Client: The target is a blue (type 1) copper domain-containing protein from Natrialbaceae, possibly just one domain of it.

Target sequence: MAREYSVSRRTALKLTGAAASTALVAGCGGSGNGNGGNGGNGGNGEGPFEIDPDTDIELRSLASSWEGIAPDPISGVENPDLSLQEGESYTMIWAENDQGTHNLAIYDDSQSEVEGPTDQTDEEEPGLELDFEPSDETVEYVCVPHYNAGMAGNIELQ

Starting minibinder: DILRYFDIARELREIIEKYLGGKFPEALKAFDSFEKMLKDYPDADEKDIKILLSYAYTLAYYAENGEIDAFKKELEKLEKVLNKYIERLESQ

The two are predicted to dock like this:
């Protein structure tokens, strides 16, 4: 829903016009936070898919969603939900970009970035990675600019 | 999605006109041409609308974070995508 998103944008525009200097971005803490009902629950994929810790998770970015590349169970799945082992070490790789300009981050349940974001890029093969240990705080993998468009998948604990 | 795109596009026009001095006339023309075209062709391709919305969201993100140079570059990308979409519709 764009309602809350529009309010955050107007706030950011005012602050941008007044000063470049500051994390007046703190006022933009809600900028990817249009409303809790639409953007925050972007996982519309199948799952959750169980993934072993020694297996890297590879993703392709589409215009407003993620698509699984590897391992095979998530291949071709839009916004795959993941079932990961708590406390193990995983690498998530943003390997390919089909359309748009994105980044990759991991959110907690308050939509704070606990890993990343990666650089923002539209390169066809970004090859950008996040290493993380699944926990109560690794809740979603997301594209920050497109979170409210549903570009996210859930990370669940086994 | 199309209504959400129009909401964002309206605010992007406001940003350009009020805060950037109207310096992107070709993007403004592309916004106007696309809006006019959709009044004549209301069954726009859902995939194309998702692509436009993707660029609109990134522009809003840059504006909200004060990333003016990135905003300008991304606006040029949206303009190109809009023009490609317009050309495809006109050729049908």
């Amino acid at each position: 829903m764009a309602r809350e998103y529009s309010v955050s944008r107007r706030t950011a525009l005012k602050l941008t016009g007044a000063a470049a200097s500051t994390a007046l971005v703190a006022g933009c803490g809600g900028s990817g936070n249009g409303n809790g009902g639409n953007g925050g629950n972007g996982g519309n994929g199948e799952g959750p898919f169980e993934i072993d810790p020694d297996t890297d998770i590879e993703l392709r970015s589409l215009a407003s969603s993620w698509e699984g590349i590897a391992p095979d169970p998530i291949s071709g799945v839009e916004n795959p939900d993941l079932s990961l082992q708590e406390g193990e070490s995983y690498t998530m790789i943003w390997a390919e970009n089909d359309q748009g300009t994105h980044n990759l981050a991991i959110y907690d349940d308050s939509q704070s970035e606990v890993e990343g974001p990666t650089d923002q890029t539209d390169e066809e093969e970004p090859g950008l990675e996040l290493d993380f240990e699944p926990s109560d705080e690794t809740v979603e993998y997301v594209c920050v600019p497109h979170y409210n468009a549903g570009m996210a998948g859930n990370i669940e604990l086994q | 999605d199309i209504l959400r795109y129009f909401d964002i596009a309206r605010e992007l026009r406001e940003i350009i006109e009020k805060y950037l001095g109207g310096k992107f006339p070709e993007a403004l023309k592309a916004f106007d041409s696309f809006e006019k075209m959709l009044k004549d062709y209301p069954d726009a391709d859902e995939k194309d609308i998702k692509i436009l919305l993707s660029y609109a969201y990134t522009l809003a993100y840059y504006a909200e974070n004060g990333e003016i140079d990135a905003f300008k570059k991304e606006l040029e990308k949206l303009e190109k995508v809009l023009n490609k979409y317009i050309e495809r519709l006109e050729s049908q």

Consultant: All the structures and binding outcomes here are computed predictions, not measurements.

Client: What's the binding verdict on Lys77Ser in the binder?

Consultant: Unfavorable: weaker predicted binding. Lys77, on helix 4, forms a salt bridge with the target's Asp122. Serine, short and uncharged, makes no lasting contact, and the binder docks differently. The parent sequence, our best so far, stays unchanged.

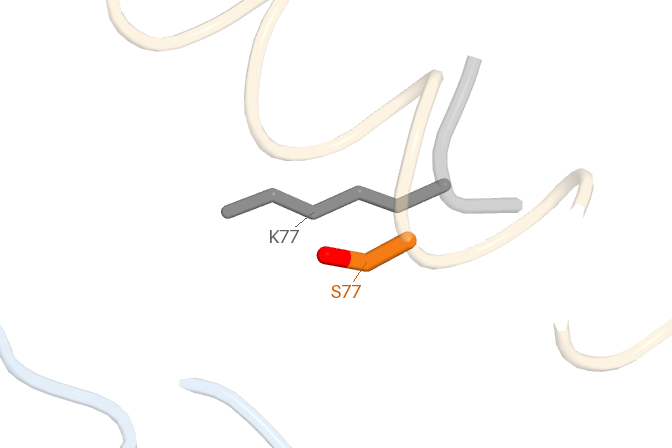
Lys77Ser, with no target residue near enough to draw; close-ups show old side chains in gray, new ones in orange and target residues in blue. In every panel, a dashed line is a polar contact in that particular model; a bond that most other predictions lack is treated as absent in the text.

Client: Is binding impaired by Tyr55Leu, Tyr57Lys and Tyr61Trp together?

Consultant: Yes, severely, in the prediction. All sit on helix 3. Tyr55 hydrogen-bonds to the target's Gln99 and rests on Gly100, Tyr57 lies against His146, Asn148 and Ala149, and Tyr61 covers Val144 and Pro145. The mutant cannot be placed reliably, and no single swap can be blamed.

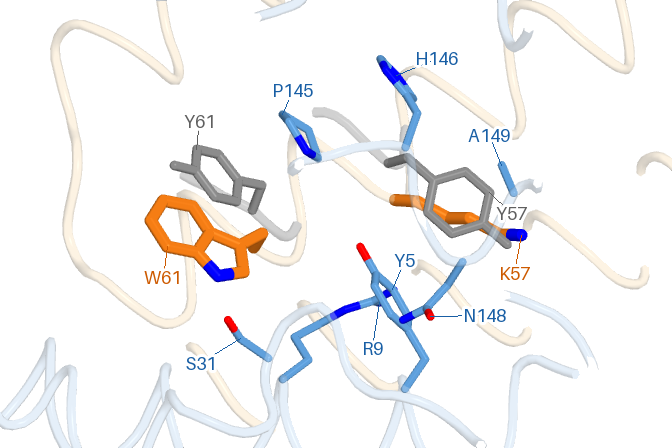
Tyr61Trp and Tyr57Lys overlaid on the parent's pose, near target residues including Pro145, His146, Asn148 and Ala149.

Client: Briefly, how does the Lys50Gln mutant fare against the parent sequence?

Consultant: It is predicted to fare worse. Lys50, on helix 3, only grazes the target's Ala63. Glutamine gains a hydrogen bond to the target's Ser64, but in a different binding arrangement, so an added bond need not improve the whole interface.

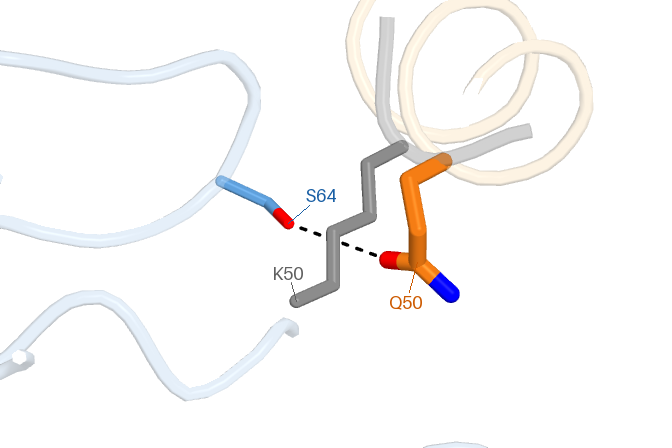
Lys50Gln with the target's Ser64.

Client: How would Lys77Arg change the interaction with the target?

Consultant: It would be expected to weaken it. Arginine keeps the charge, yet leans on the target's Thr101 and Asp122 without the salt bridge. The binder shifts, and its Thr58 loses a hydrogen bond to the Thr101 backbone while picking up contact with Pro145. Side-chain geometry apparently matters as well as charge.

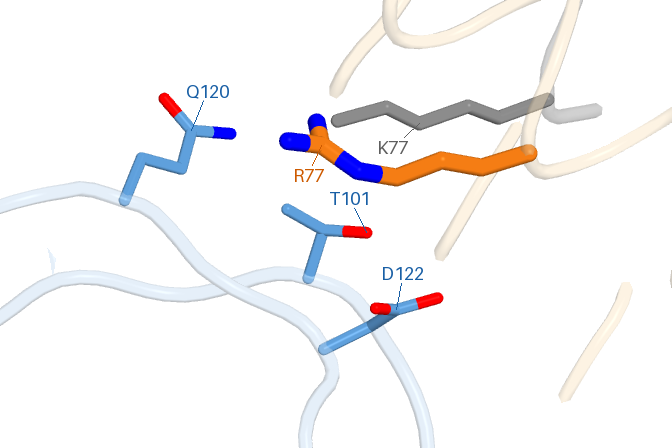
Lys77Arg with the target's Thr101, Gln120 and Asp122.

Client: What's the verdict on Glu17Lys?

Consultant: Favorable: stronger predicted binding, so this becomes the parent sequence. Neither residue at this helix 1 position holds a contact with the target. The binder shifts, bringing its Arg13 against the target's Leu15. The target is acidic overall, so added positive charge may help, but that is an inference.

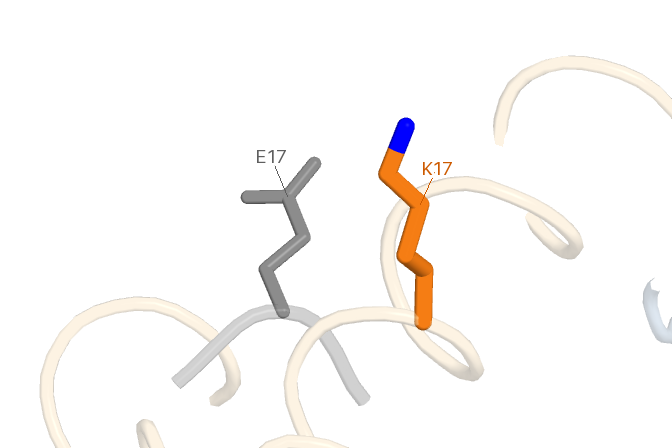
Glu17Lys, with no target residue close enough to show.

Client: Is binding impaired by combining Glu64Lys, Lys77Glu and Asn83Glu?

Consultant: Yes, the prediction has it impaired. Position 64, on helix 3, loses a faint touch with the target's Ser31. Asn83, on helix 4, nestles against the target's Ala12 and Leu13 and hydrogen-bonds to the Leu13 backbone, whereas glutamate merely brushes Leu13. As the binder shifts, its Phe6 also leaves Leu13. Glu77 replaces the salt bridge with a like charge beside the target's Asp122, a plausible penalty, though not an isolated one.

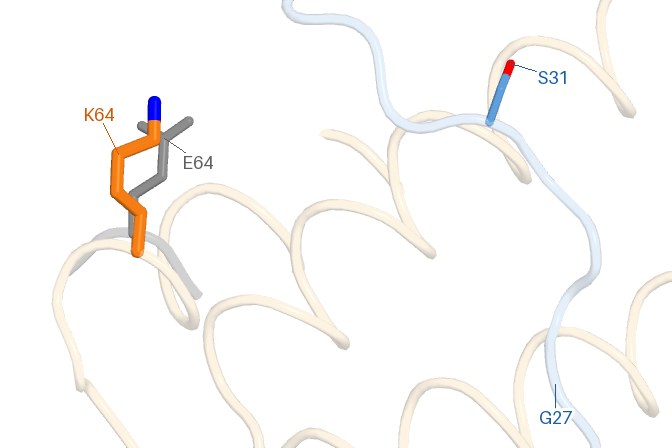
Glu64Lys with the target's Gly27 and Ser31.

Client: How does a mutant with Glu74Ala, Lys77Gly and Leu78Thr compare?

Consultant: It fares far worse in the prediction. Helix 4 loses Glu74's hydrogen bond to the target's Thr101, Lys77's salt bridge to Asp122 and Leu78's contact with Leu15. None of the smaller replacements keeps hold of the target, and the binder sits differently. Glycine may also loosen the helix.

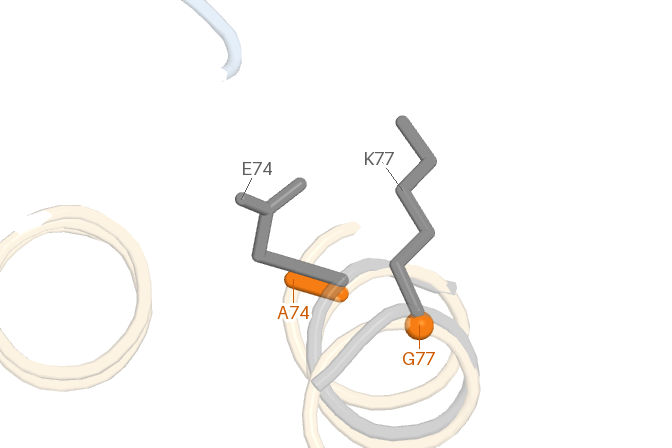
Lys77Gly and Glu74Ala, with no target residue within drawing range.

Client: How would Arg10Lys, Ile16Val and Val81Leu together change the interaction?

Consultant: They would strengthen it greatly, by the prediction, and all are carried into the parent sequence. On helix 1, Ile16 touches the target's Leu15, while valine does not. Position 10, on the same helix, and position 81, on helix 4, have no stable target contact before or after. The pose changes, perhaps through repacking between the helices, but the contacts don't explain the gain or single out a swap.

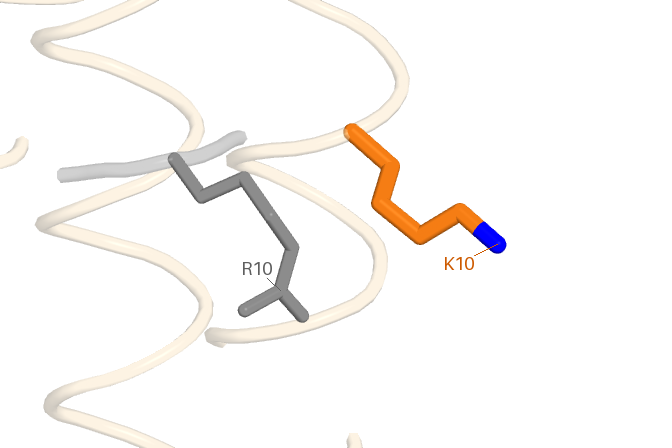
Arg10Lys, with no target residue near enough to appear.

Client: What's the verdict on Arg4Lys, Leu12Phe and Tyr19Leu?

Consultant: Very unfavorable: much weaker predicted binding. These helix 1 positions make no persistent target contact in either design, yet the binder docks differently. Their contacts offer no explanation, though altered packing within the binder is possible.

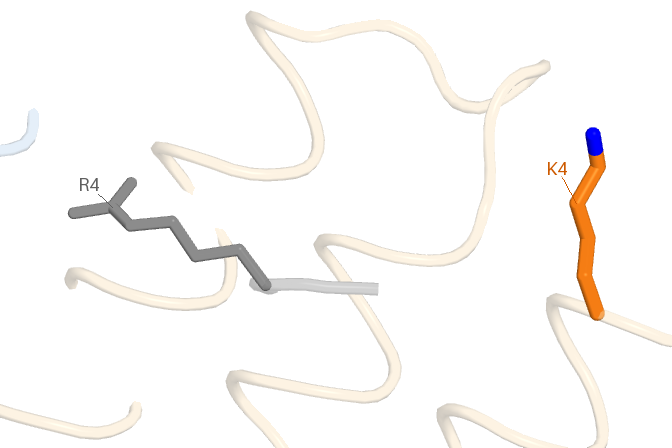
Arg4Lys, with no target residue close enough to draw.

Client: Is binding impaired by Ala60Gln, Glu64Tyr and Lys77Tyr?

Consultant: Yes, heavily, as modelled. Positions 60 and 64, on helix 3, don't engage the target before or after. In the current parent sequence, Lys77 both pairs with the target's Asp122 and hydrogen-bonds to Thr101. Tyrosine does neither, lying against Gln99 and Gly100 in a different pose. Losing that anchor probably contributes, though the other swaps may too.

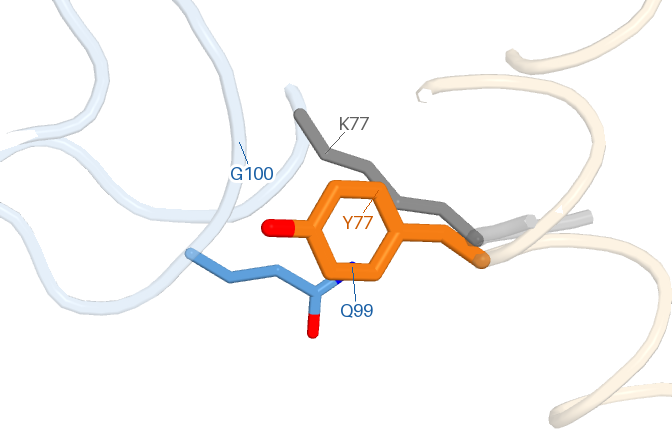
Lys77Tyr with the target's Gln99 and Gly100.

Client: How does Tyr61Arg fare against the parent sequence?

Consultant: It is predicted to fare far worse. Tyr61's ring covers the target's nonpolar Val144 and Pro145, and with arginine no dependable pose emerges. A flexible, charged side chain seems a poor cover for that patch.

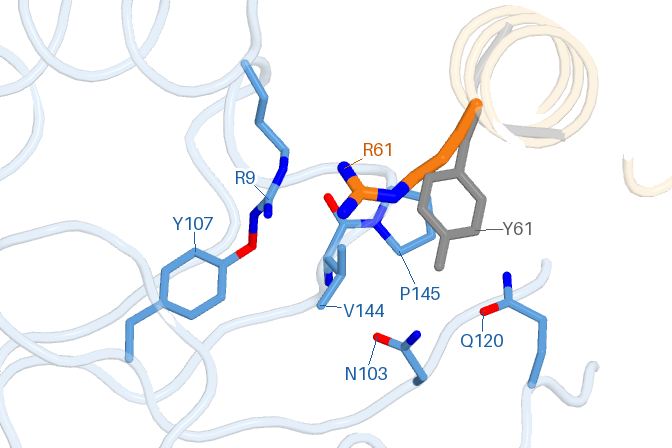
Tyr61Arg overlaid on the parent's pose, near target residues including Gln120, Val144 and Pro145.

Client: How would Arg4Leu, Ala60Met and Tyr61Ile change the interaction?

Consultant: They would be expected to weaken it sharply. Positions 4 and 60 stay clear of the target. Ile61 keeps contact with the target's Pro145 but not Val144. The binder shifts, its Thr58 losing the bond to the Thr101 backbone and its Tyr62 leaving Gln120. Being nonpolar may not suffice without the ring's reach, although the accompanying swaps cloud that reading.

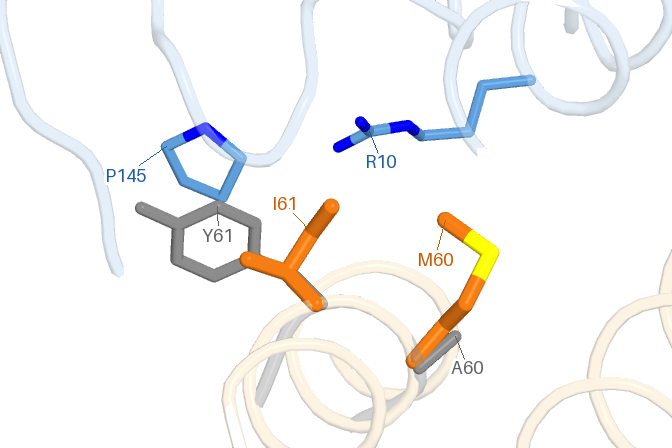
Tyr61Ile and Ala60Met with the target's Arg10 and Pro145.

Client: What's the verdict on Tyr61Lys?

Consultant: Very unfavorable: much weaker predicted binding. As with arginine, no trustworthy pose replaces the one in which tyrosine covers the target's Val144 and Pro145. That supports the idea that this patch suits a ring better than a charged chain.

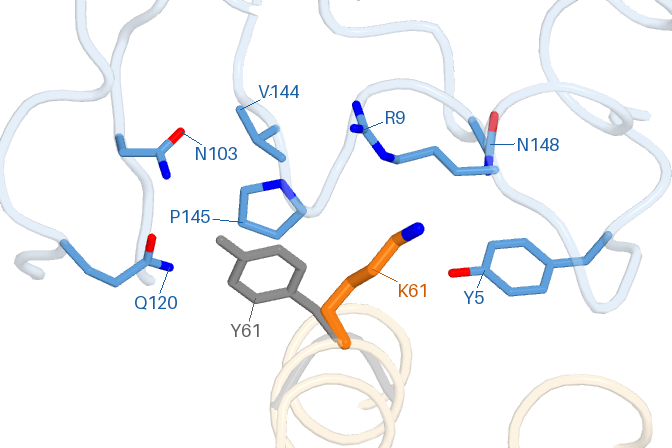
Tyr61Lys overlaid on the parent's pose, near target residues including Val144, Pro145 and Asn148.

Client: Is binding impaired by Ser54Asp?

Consultant: Yes, it is predicted to be badly impaired. Ser54, on helix 3, tucks against the target's Ala63 and hydrogen-bonds to its backbone, while bonding to His146 through both side chain and backbone. The mutant has no reliable placement. Aspartate is larger, charged and unable to donate a hydrogen bond as the hydroxyl can, so it probably doesn't fit this snug site.

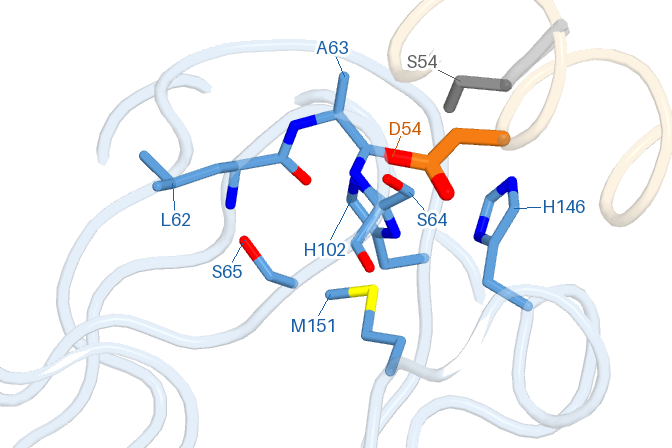
Ser54Asp overlaid on the parent's pose, near target residues including Ala63, His102 and His146.

Client: How does Tyr57Trp fare against the parent sequence?

Consultant: Far worse, according to the prediction. Tyr57 now lies against the target's Tyr5, His146, Asn148 and Ala149. Tryptophan retains only His146 and Ala149, and the binder shifts, breaking the hydrogen bond from its Tyr55 to the target's Gln99. The bulkier ring seems to push helix 3 out of place.

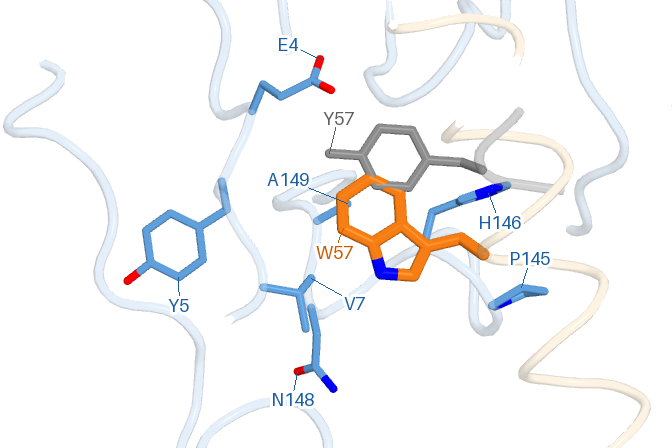
Tyr57Trp with target residues including Tyr5, His146, Asn148 and Ala149.

Client: Which design comes out best overall?

Consultant: The one carrying Arg10Lys, Ile16Val, Glu17Lys and Val81Leu. It is predicted to bind far better than the start, with a confidently modelled interface, although none of those residues contacts the target steadily.

Final sequence: DILRYFDIAKELREIVKKYLGGKFPEALKAFDSFEKMLKDYPDADEKDIKILLSYAYTLAYYAENGEIDAFKKELEKLEKLLNKYIERLESQ

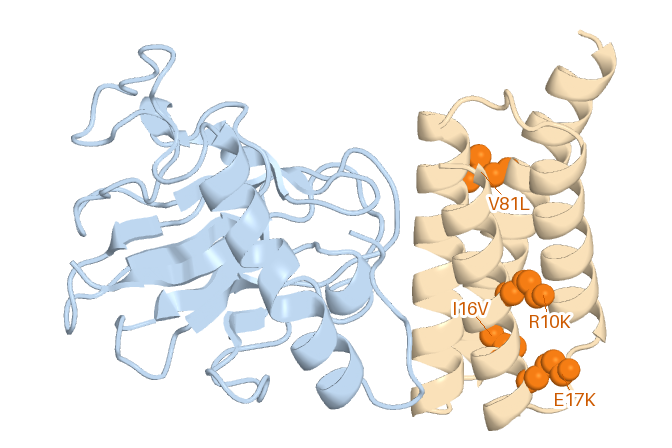
The final complex, with the target pale blue, the binder pale orange and side chains that differ from the start as orange spheres.

Client: What does this target want from a binder?

Consultant: The predictions favor helix 3 lying across a site made mostly of target loops. They favor a small hydroxyl at binder position 54 for the target's Ala63 and His146, tyrosine at 57 against Tyr5, His146, Asn148 and Ala149, and tyrosine at 61 over Val144 and Pro145. On helix 4, they prefer lysine at 77, reaching the target's Asp122 and Thr101.

Other binder contacts persist but are never tested singly: Ile51 and Tyr55 with the target's Gln99, Thr58 with Thr101 and His146, Tyr62 with Gln120, and Glu74 with Thr101.

The predictions argue against charge at 54 or 61, a bigger ring at 57, glutamine at 50 and replacing Lys77, even with arginine. They favor keeping the contact residues and varying those away from the interface, cautiously, since such swaps can move predicted binding sharply either way.